Antibody substitutions at an acidic site on ThiS

The site on ThiS, a thiamine biosynthesis protein from Actinomycetes, mixes acidic side chains with small nonpolar residues and exposed backbone. An antibody must cover this surface while compensating the charged and polar groups that it takes out of water.

Target sequence: MMIVVNGDRTVLPDETTVAGVLGVLGLPGRGIAVAVDGAVVSRRDWHSPLLDGAEVEILTAVQGG

Starting antibody Fv: VH: QVQLVQSGAEVKKPGSSVKVSCKASGGTIGGYRISWVRQAPGQGLEWMGWILPAIGATNYAQKFQGRVIITADESSNTAYMELNSLKSEDTAVYYCAKLNPYDRDYDGRLVQIVSYIWGQGTMVTVSS VL: DIVLTQTPLSLPVSLGDQASISCRSSQSLDPVIAIMRLHWYLQKPGQSPKLLIYKASNRASGVPDRFSGSGSGTDFTLKISRVEAEDLGVYFCSQRLKGYRLTFGAGTKLELK

Computed backbone of the complex, before any changes:
């Protein structure tokens, strides 16, 4: 499947989850928020499979814009 | 179905500020980007910035950096756009637009579109 | 930032005509991403913009099949096979950029001769 992570196109296995993306990037789950297709995804939903073409953003929980 | 209702039209003097509200019903704003876009009379659409209320993140277009402040109050399900130091060229209709990751295609099926639900617009007139 | 240039800015037609509107971006994005983030809107007088075509070529809810979109890279086209009275208004292309910033073409006014 094709996923966009922080603006970069990446090919990952089918059924890859938000948690899987964080694992591939070597990122801890603490201190971050994740958005999929522009909307925040709660931690309890990080184990749901992503759709092909999903745009994943990894954000710090306290970062201002 | 989510609806965005904006505050009423305003007439302002140069040098003053305006604050436009955008209240959502039928869904929460917290996890979704709320963008502000303006349209001067007879002109095109101009993106001003967005807020992501759940994390307090903002992003402003360079043209408006330093003059625009976008905020949200999740308890009232309302976003705000404040534009300071108004000039006559700031006369425009101001729209809020809520990002929607899913919307319906022509067949009515829910698909991953990443589109926007728009408010009705707020006319702000800046004149002496 | 990317600039979207629409041509023409004004398109006078008779009802039943074919219409064609061009949107060109100043920079090439990844070809897949460019298509995913390119939308067309129709704005009728006194109304907010309404989504017409998403991801360059797909019809939004309620959009009849006389509307079609195409293109890739920097060049995108909206076509109307047979213009009807309800199609009159201003057409905008938009592109969602990195960081969910937005840019819009200047618009094309579809109007009667």
């Amino acid at each position: 499947m094709m996923i966009v992570v922080n603006g970069d196109r990446t090919v990952l296995p089918d059924e890859t989850t938000v948690a899987g993306v964080l694992g591939v990037l070597g990122l801890p789950g603490r201190g971050i928020a994740v958005a999929v297709d522009g909307a925040v995804v709660s931690r309890r939903d990080w184990h749901s499979p992503l759709l092909d073409g999903a745009e994943v953003e990894i954000l710090t929980a306290v970062q201002g814009g | 179905q989510v609806q965005l209702v904006q505050s009423g039209a305003e007439v302002k003097k140069p040098g003053s500020s305006v604050k436009v509200s955008c209240k959502a019903s039928g869904g929460t704003i917290g996890g979704y980007r709320i963008s502000w876009v303006r349209q001067a009379p007879g002109q095109g659409l101009e993106w001003m910035g967005w807020i992501l209320p759940a994390i307090g993140a903002t992003n402003y277009a360079q043209k408006f950096q330093g003059r625009v402040i976008i905020t949200a109050d999740e308890s009232s399900n309302t976003a705000y756009m404040e534009l300071n130091s108004l000039k006559s060229e700031d006369t425009a209709v101001y729209y809020c637009a809520k990002l929607n990751p899913y919307d319906r295609d022509y067949d009515g099926r829910l698909v991953q579109i990443v589109s926007y639900i728009w408010g009705q617009g707020t006319m702000v007139t800046v004149s002496s | 930032d990317i600039v979207l240039t629409q041509t023409p800015l004004s398109l006078p037609v008779s009802l039943g005509d074919q219409a064609s509107i061009s949107c060109r971006s100043s920079q090439s994005l990844d070809p897949v991403i460019a298509i995913m983030r390119l939308h067309w809107y129709l704005q009728k007088p006194g109304q907010s913009p309404k989504l017409l075509i998403y991801k360059a070529s797909n019809r939004a809810s309620g959009v009849p099949d006389r509307f079609s979109g195409s293109g890739s890279g920097t060049d995108f086209t909206l076509k109307i096979s047979r213009v009807e009275a309800e199609d009159l208004g201003v057409y905008f292309c938009s592109q969602r950029l990195k960081g969910y910033r937005l840019t819009f073409g200047a618009g094309t006014k579809l109007e009667l001769k």

Nothing here was made or assayed, so all structures and binding effects are predictions. Numbering is sequential along each chain, and binder residues are labelled heavy or light. Each step modifies the running best, initially the starting design, and is compared with it.

Step 1. Heavy Thr58Arg + Pro101Asn replaces a threonine that grazes target Gly64 and Gly65 and a proline resting against target Ala39. The pair is predicted to weaken binding greatly and is dropped. The model cannot place the antibody reliably. Losing the proline may loosen the third heavy loop, but the arginine could equally be responsible.

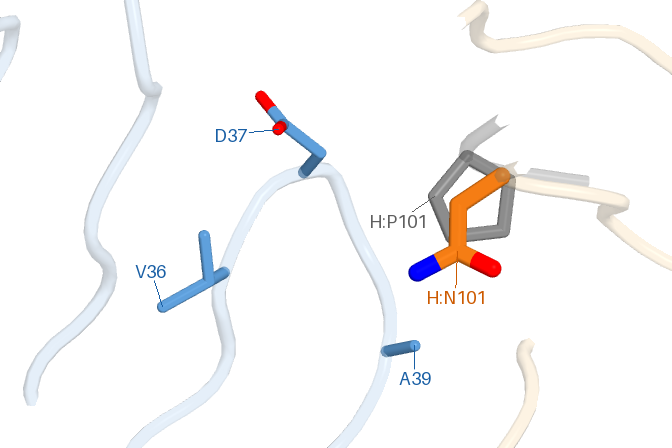
Heavy Pro101Asn near target Val36, Asp37 and Ala39, with the old side chain gray, the new one orange and target residues blue. Each close-up shows one of several predicted models, with close polar atoms joined by dashes; a bond that most other predictions lack is treated as absent in the text.

Step 2. Heavy Arg33Tyr + light Asp30Asn + light Val32Ile alters both chains. Heavy Arg33 forms a salt bridge with target Glu57 and a hydrogen bond to the target Gly38 backbone. Light Asp30 and Val32 lie against target Arg9, the aspartate pairing with its charge. Predicted affinity decreases sharply, and the set is discarded. No dependable complex emerges. Removing charge pairs on both chains at once may be too costly.

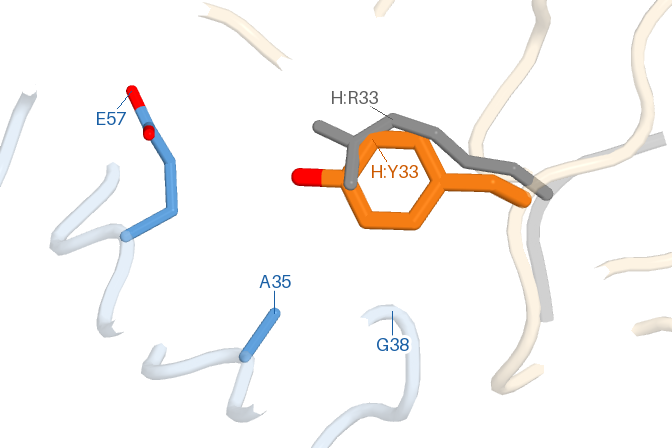
Heavy Arg33Tyr beside target Ala35, Gly38 and Glu57.

Step 3. In heavy Tyr102Leu + heavy Gln112Tyr + light Tyr100Asn, both original heavy residues touch target Leu51, and the glutamine hydrogen bonds to target Asp37. Light Tyr100 covers target Asp37, Gly38, Glu55 and Glu57, hydrogen bonding to Glu55 and the Gly38 backbone. The variant is far less likely to bind, by the model, and is not kept. Its position on the target is uncertain. Losing the broad light-chain ring is one plausible cause among several.

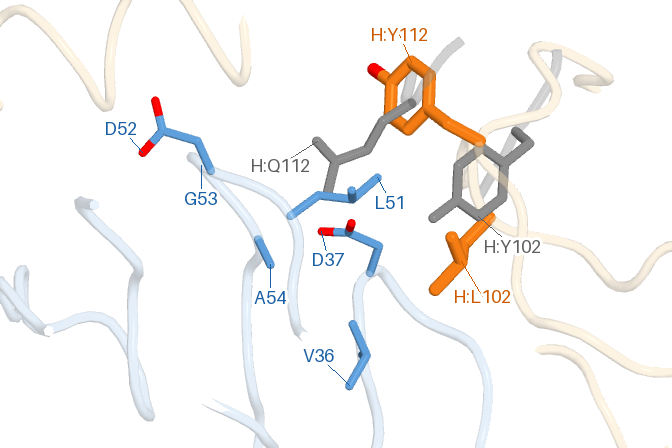
Heavy Gln112Tyr and Tyr102Leu near target Asp37, Leu51 and Asp52.

Step 4. Heavy Gln112Arg + heavy Ile113Thr + light Ile35Asn changes the glutamine beside target Asp37 and Leu51, along with two isoleucines that make no lasting target contact. The combination is computed to be favorable and becomes the running best. Heavy Arg112 forms a salt bridge with target Asp37, touches Leu51 and hydrogen bonds to the Asp52 backbone. Light Met36 gains contact with target Glu55, while heavy Tyr102 loses its hold on target Leu51. A long cation plausibly suits this carboxylate and nearby backbone, although the other substitutions may contribute indirectly.

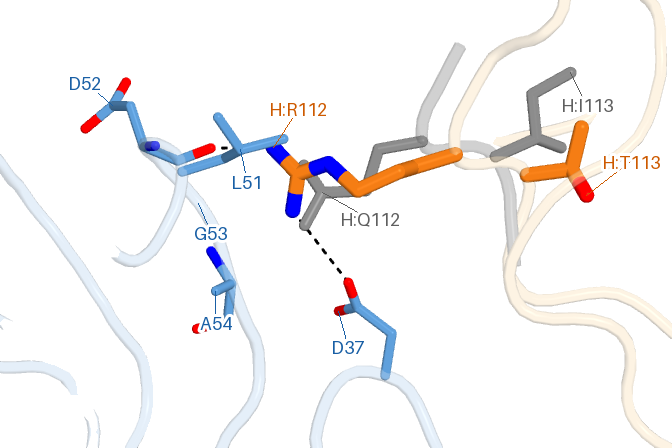
Heavy Gln112Arg and Ile113Thr with target Asp37, Leu51, Asp52 and Gly53.

Step 5. Heavy Arg33Ala + Arg104Tyr replaces the arginine that engages target Glu57 and Gly38 and another with no persistent target contact. This is predicted to weaken binding severely, so the running best stands. The model settles on no clear binding arrangement. Lost contacts and reduced positive charge facing an acidic site may both matter.

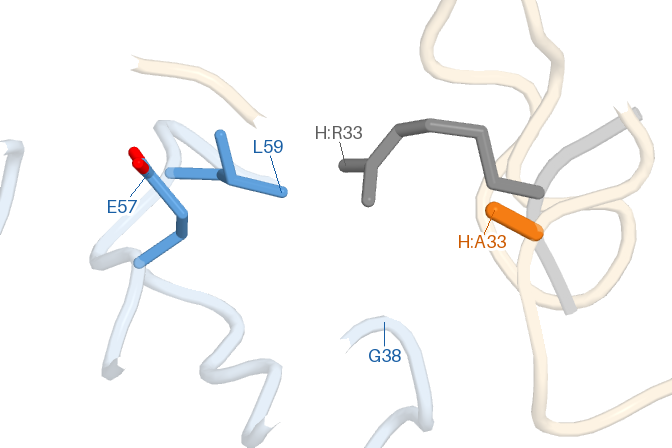
Heavy Arg33Ala with target Gly38, Glu57 and Leu59.

Step 6. Light Arg96Pro + Tyr100Pro acts on the arginine paired with target Glu55 and the tyrosine, which now lies over target Gly38 and Glu57 and hydrogen bonds to the Gly38 backbone. The result is computed to be highly unfavorable and is set aside. No reliable interface is obtained. Proline supplies neither the charge nor the aromatic face, and it may also distort the third light loop.

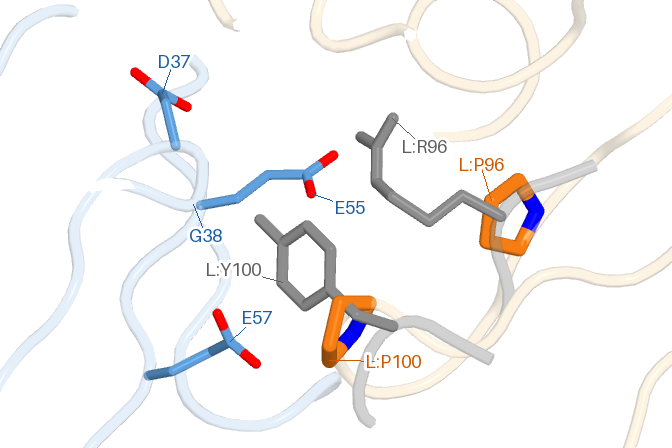
Light Tyr100Pro and Arg96Pro near target Asp37, Gly38, Glu55 and Glu57.

Step 7. Heavy Gly31Met + light Ile33Phe + light Tyr100Val changes a glycine whose backbone hydrogen bonds to that of target Val40, an isoleucine against target Val4 and Arg9, and the ring over target Gly38 and Glu57. Predicted affinity decreases markedly, and none is retained. Heavy Met31 keeps the backbone bond and adds packing against target Val40, while light Phe33 extends to target Met2, Ile3 and Gly53. Light Val100, however, reaches only target Glu57, and heavy Leu52, heavy Pro101 and light Met36 lose contacts. Added bulk at the edges apparently cannot offset these losses and may itself shift the fit.

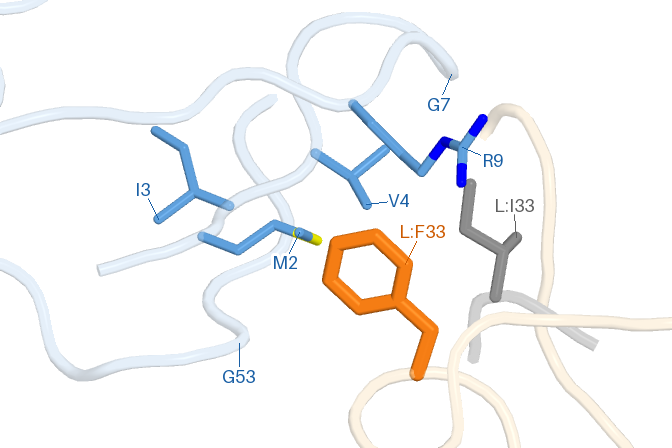
Light Ile33Phe among target Met2, Ile3, Val4, Arg9 and Gly53.

Step 8. Heavy Arg33Ala + Leu99Val shortens two residues that meet target Gly38, the arginine also pairing with target Glu57. The design is less likely to bind, by the model, and is dropped. Both new residues touch target Gly38, the alanine with a backbone hydrogen bond, but the salt bridge is gone. Heavy Ile55 leaves target Leu59, heavy Pro101 leaves target Ala39, and heavy Arg112 shifts from target Leu51 toward Gly53. The smaller side chains probably fill the interface less well.

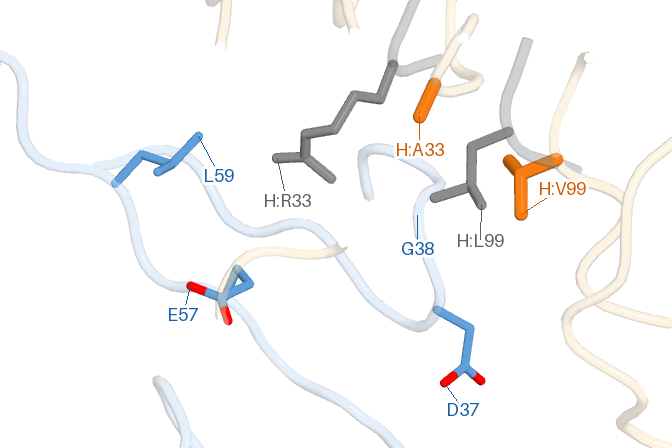
Heavy Arg33Ala and Leu99Val beside target Asp37, Gly38 and Glu57.

Step 9. Heavy Arg33Lys + light Tyr100His exchanges two residues that each contact target Glu57 and hydrogen bond to the Gly38 backbone. The pair is predicted to weaken binding, leaving the running best unchanged. Heavy Lys33 preserves the salt bridge and still meets target Gly38. Light His100 instead touches target Asp37 and hydrogen bonds to Glu55, and heavy Pro101 and light Met36 lose contacts. Keeping the charge is not enough here, perhaps because the smaller ring no longer covers target Gly38 and Glu57.

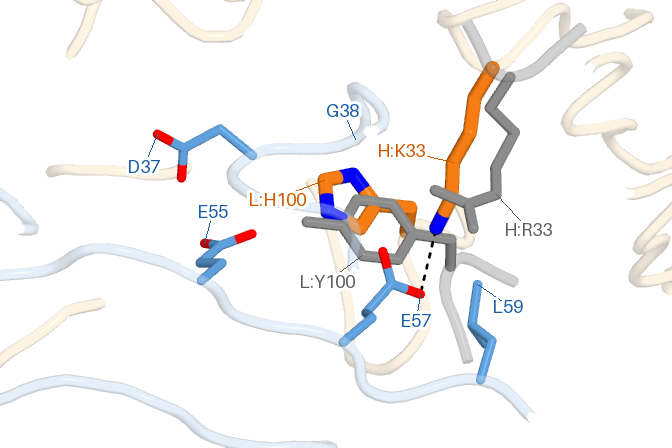
Light Tyr100His and heavy Arg33Lys with target Asp37, Gly38, Glu55 and Glu57.

Step 10. Heavy Ala57Met + light Tyr100Phe alters an alanine that only brushes target Val62 and the tyrosine bonded to the target Gly38 backbone. Predicted affinity increases, and both are carried forward. Heavy Met57 reaches target Leu59, a natural partner for a flexible nonpolar side chain. Light Phe100 spreads across target Asp37, Gly38, Glu55 and Glu57. Together with the earlier variants, this suggests that the large ring matters more than its hydroxyl, though the gain cannot be assigned to either substitution alone.

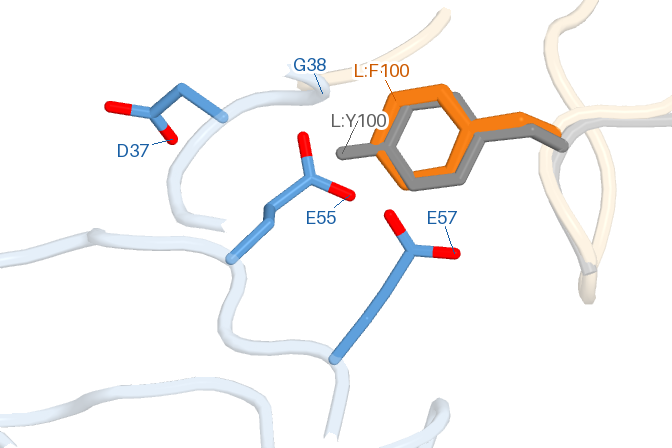
Light Tyr100Phe beside target Asp37, Gly38, Glu55 and Glu57.

Step 11. Heavy Ile55Met + Gly56Met + Val114Tyr replaces an isoleucine against target Ala33 and Leu59, a glycine without regular target contact, and a valine against target Asp37. The set is computed to be strongly unfavorable and is discarded. Yet heavy Met55 adds target Val40, heavy Tyr114 hydrogen bonds to target Asp37, and light Lys98 reaches target Gly7, while heavy Met56 stays off the target. The contacts do not explain the loss; strain from replacing a loop glycine is one possibility.

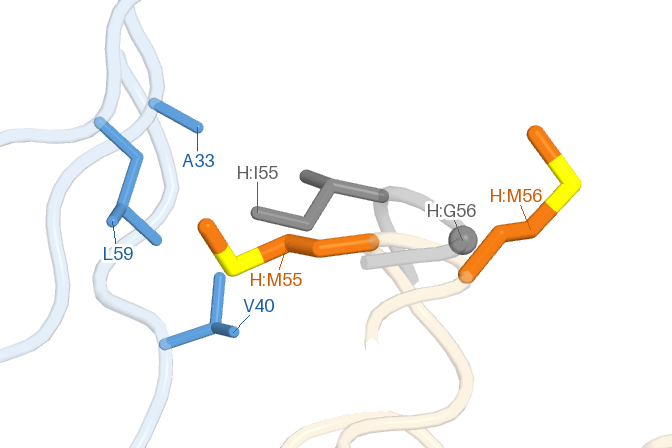
Heavy Ile55Met and Gly56Met near target Ala33, Val40 and Leu59.

Step 12. Heavy Arg33Ala + Leu52Ile + Tyr102Lys changes the partner of target Glu57, a leucine against target Val40, and a tyrosine now only skimming target Leu51. By the model, this variant is much less likely to bind, and it is not adopted. Its placement is unresolved. Every design with heavy Ala33 has fared worse, suggesting that alanine is too small, although it never appears alone.

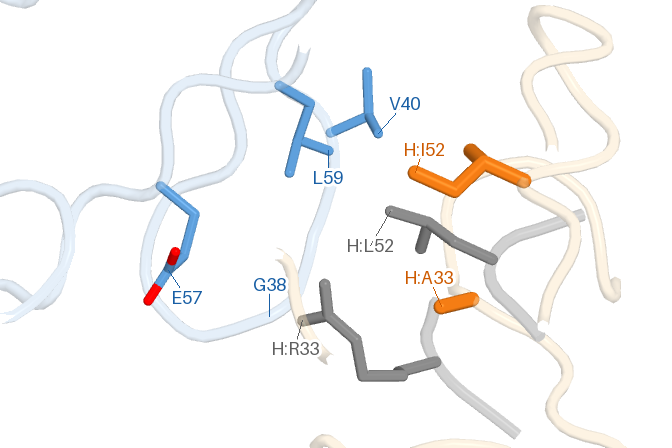
Heavy Leu52Ile and Arg33Ala with target Gly38, Val40 and Glu57.

Step 13. Heavy Arg33Tyr + Val114Arg replaces the arginine paired with target Glu57 and the valine against target Asp37. The pair is predicted to strengthen binding and becomes the running best. Heavy Tyr33 rests against target Gly38, with no salt bridge. Heavy Arg114 pairs with target Asp37, touches Glu55 and hydrogen bonds to the Gly53 backbone. Heavy Arg112 trades packing against target Leu51 for Asp37, which light Phe100 releases. The new charge pair may compensate for the old one. Tyrosine is therefore tolerated here, so its poor showing in step 2 probably reflects the accompanying substitutions or the earlier background.

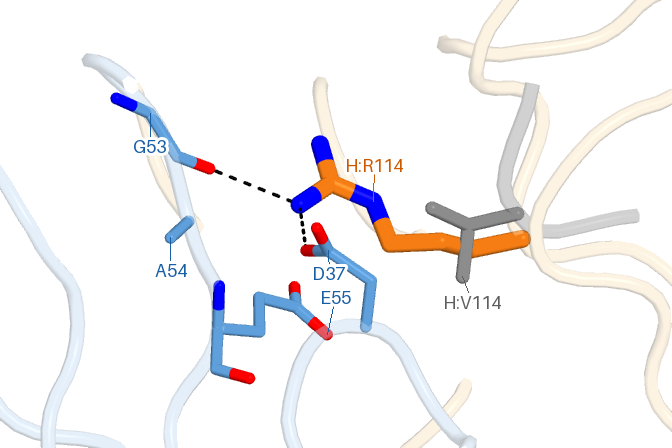
Heavy Val114Arg beside target Asp37, Gly53, Ala54 and Glu55.

Step 14. Heavy Leu110Lys + light Gly99Ser involves a leucine with no sustained target contact and a glycine at the fringe of target Glu57. Predicted affinity is essentially unchanged, and the running best stays. The lysine finds no partner and the serine remains marginal, suggesting that positive charge adds little unless it reaches the target.

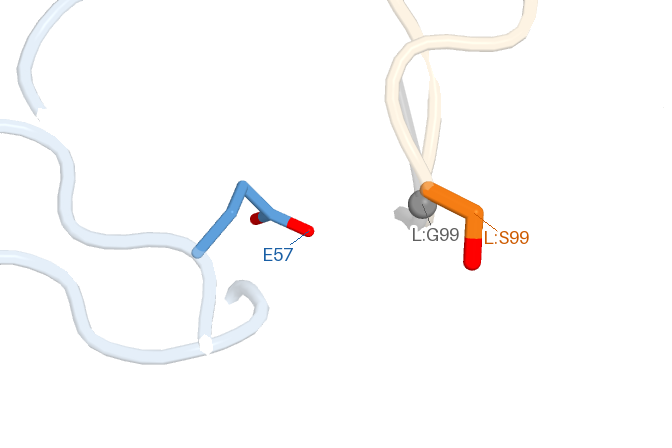
Light Gly99Ser near target Glu57.

Step 15. Heavy Ser115Thr + light Val32Ile enlarges a serine that does not engage the target and a valine against target Arg9. The change is computed to be about neutral and is not kept. Light Ile32 maintains the same contact, and heavy Thr115 adds none. This tolerance makes light Asp30Asn a stronger suspect in step 2, without proving it responsible.

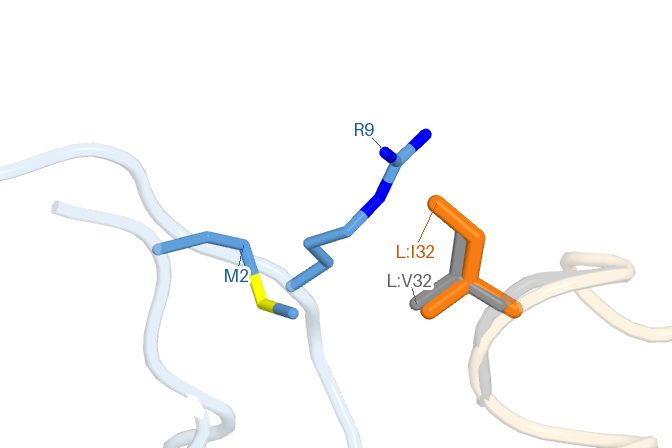
Light Val32Ile with target Met2 and Arg9.

Step 16. Heavy Ile34Val + Tyr106Ser + Leu110Lys changes three residues, none in stable contact with the target. The variant is about as likely to bind, by the model, and the running best is retained. The replacements also stay off the target, which probably explains the lack of effect.

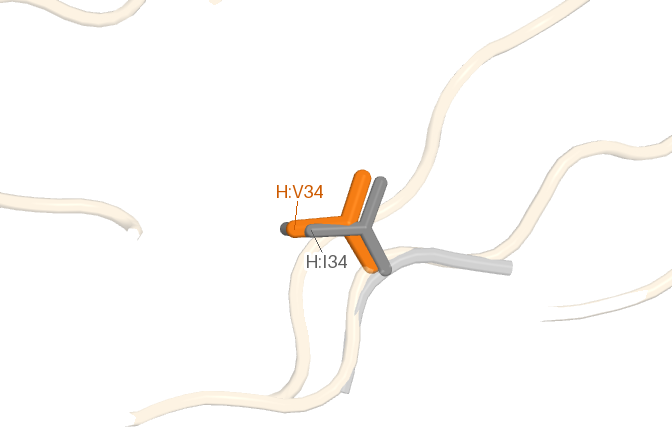
Heavy Ile34Val, with no target residue close enough to be drawn.

The best design overall comes from step 13 and carries heavy Arg33Tyr + Ala57Met + Gln112Arg + Ile113Thr + Val114Arg and light Ile35Asn + Tyr100Phe. It is predicted to bind far better than the starting design, with a confidently modelled interface.

Final design: VH: QVQLVQSGAEVKKPGSSVKVSCKASGGTIGGYYISWVRQAPGQGLEWMGWILPAIGMTNYAQKFQGRVIITADESSNTAYMELNSLKSEDTAVYYCAKLNPYDRDYDGRLVRTRSYIWGQGTMVTVSS VL: DIVLTQTPLSLPVSLGDQASISCRSSQSLDPVIANMRLHWYLQKPGQSPKLLIYKASNRASGVPDRFSGSGSGTDFTLKISRVEAEDLGVYFCSQRLKGFRLTFGAGTKLELK

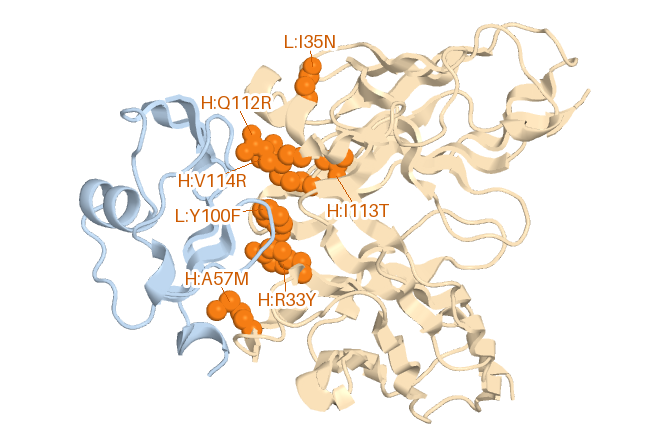
The whole final complex, with the target pale blue, the binder pale orange and side chains that differ from the start as orange spheres.

The predictions favor a binder that meets this target's charges directly. Arginines at heavy 112 and 114 pair with target Asp37 and reach the backbone of Asp52 and Gly53. Light Arg37 and Arg96 pair with target Glu55, and light Asp30 with target Arg9. Around target Gly38, the model favors large side chains: phenylalanine at light 100, leucine at heavy 99, and tyrosine at heavy 33 when heavy Arg114 accompanies it. Nonpolar contacts complete the interface, with heavy Leu52, Ile55 and Met57 against target Val40, Ala33 and Leu59, and light Ile33 and Met36 against target Val4. The backbone of heavy Gly31 hydrogen bonds to target Val40.

The predictions disfavor combinations containing alanine at heavy 33, a smaller residue at light 100, prolines in the third light loop, or replacements of heavy Gly31, Gly56 or Pro101. Because these substitutions always come in groups, each caution is provisional. Extra contacts alone do not ensure higher predicted affinity, and variants confined to residues away from the interface change little.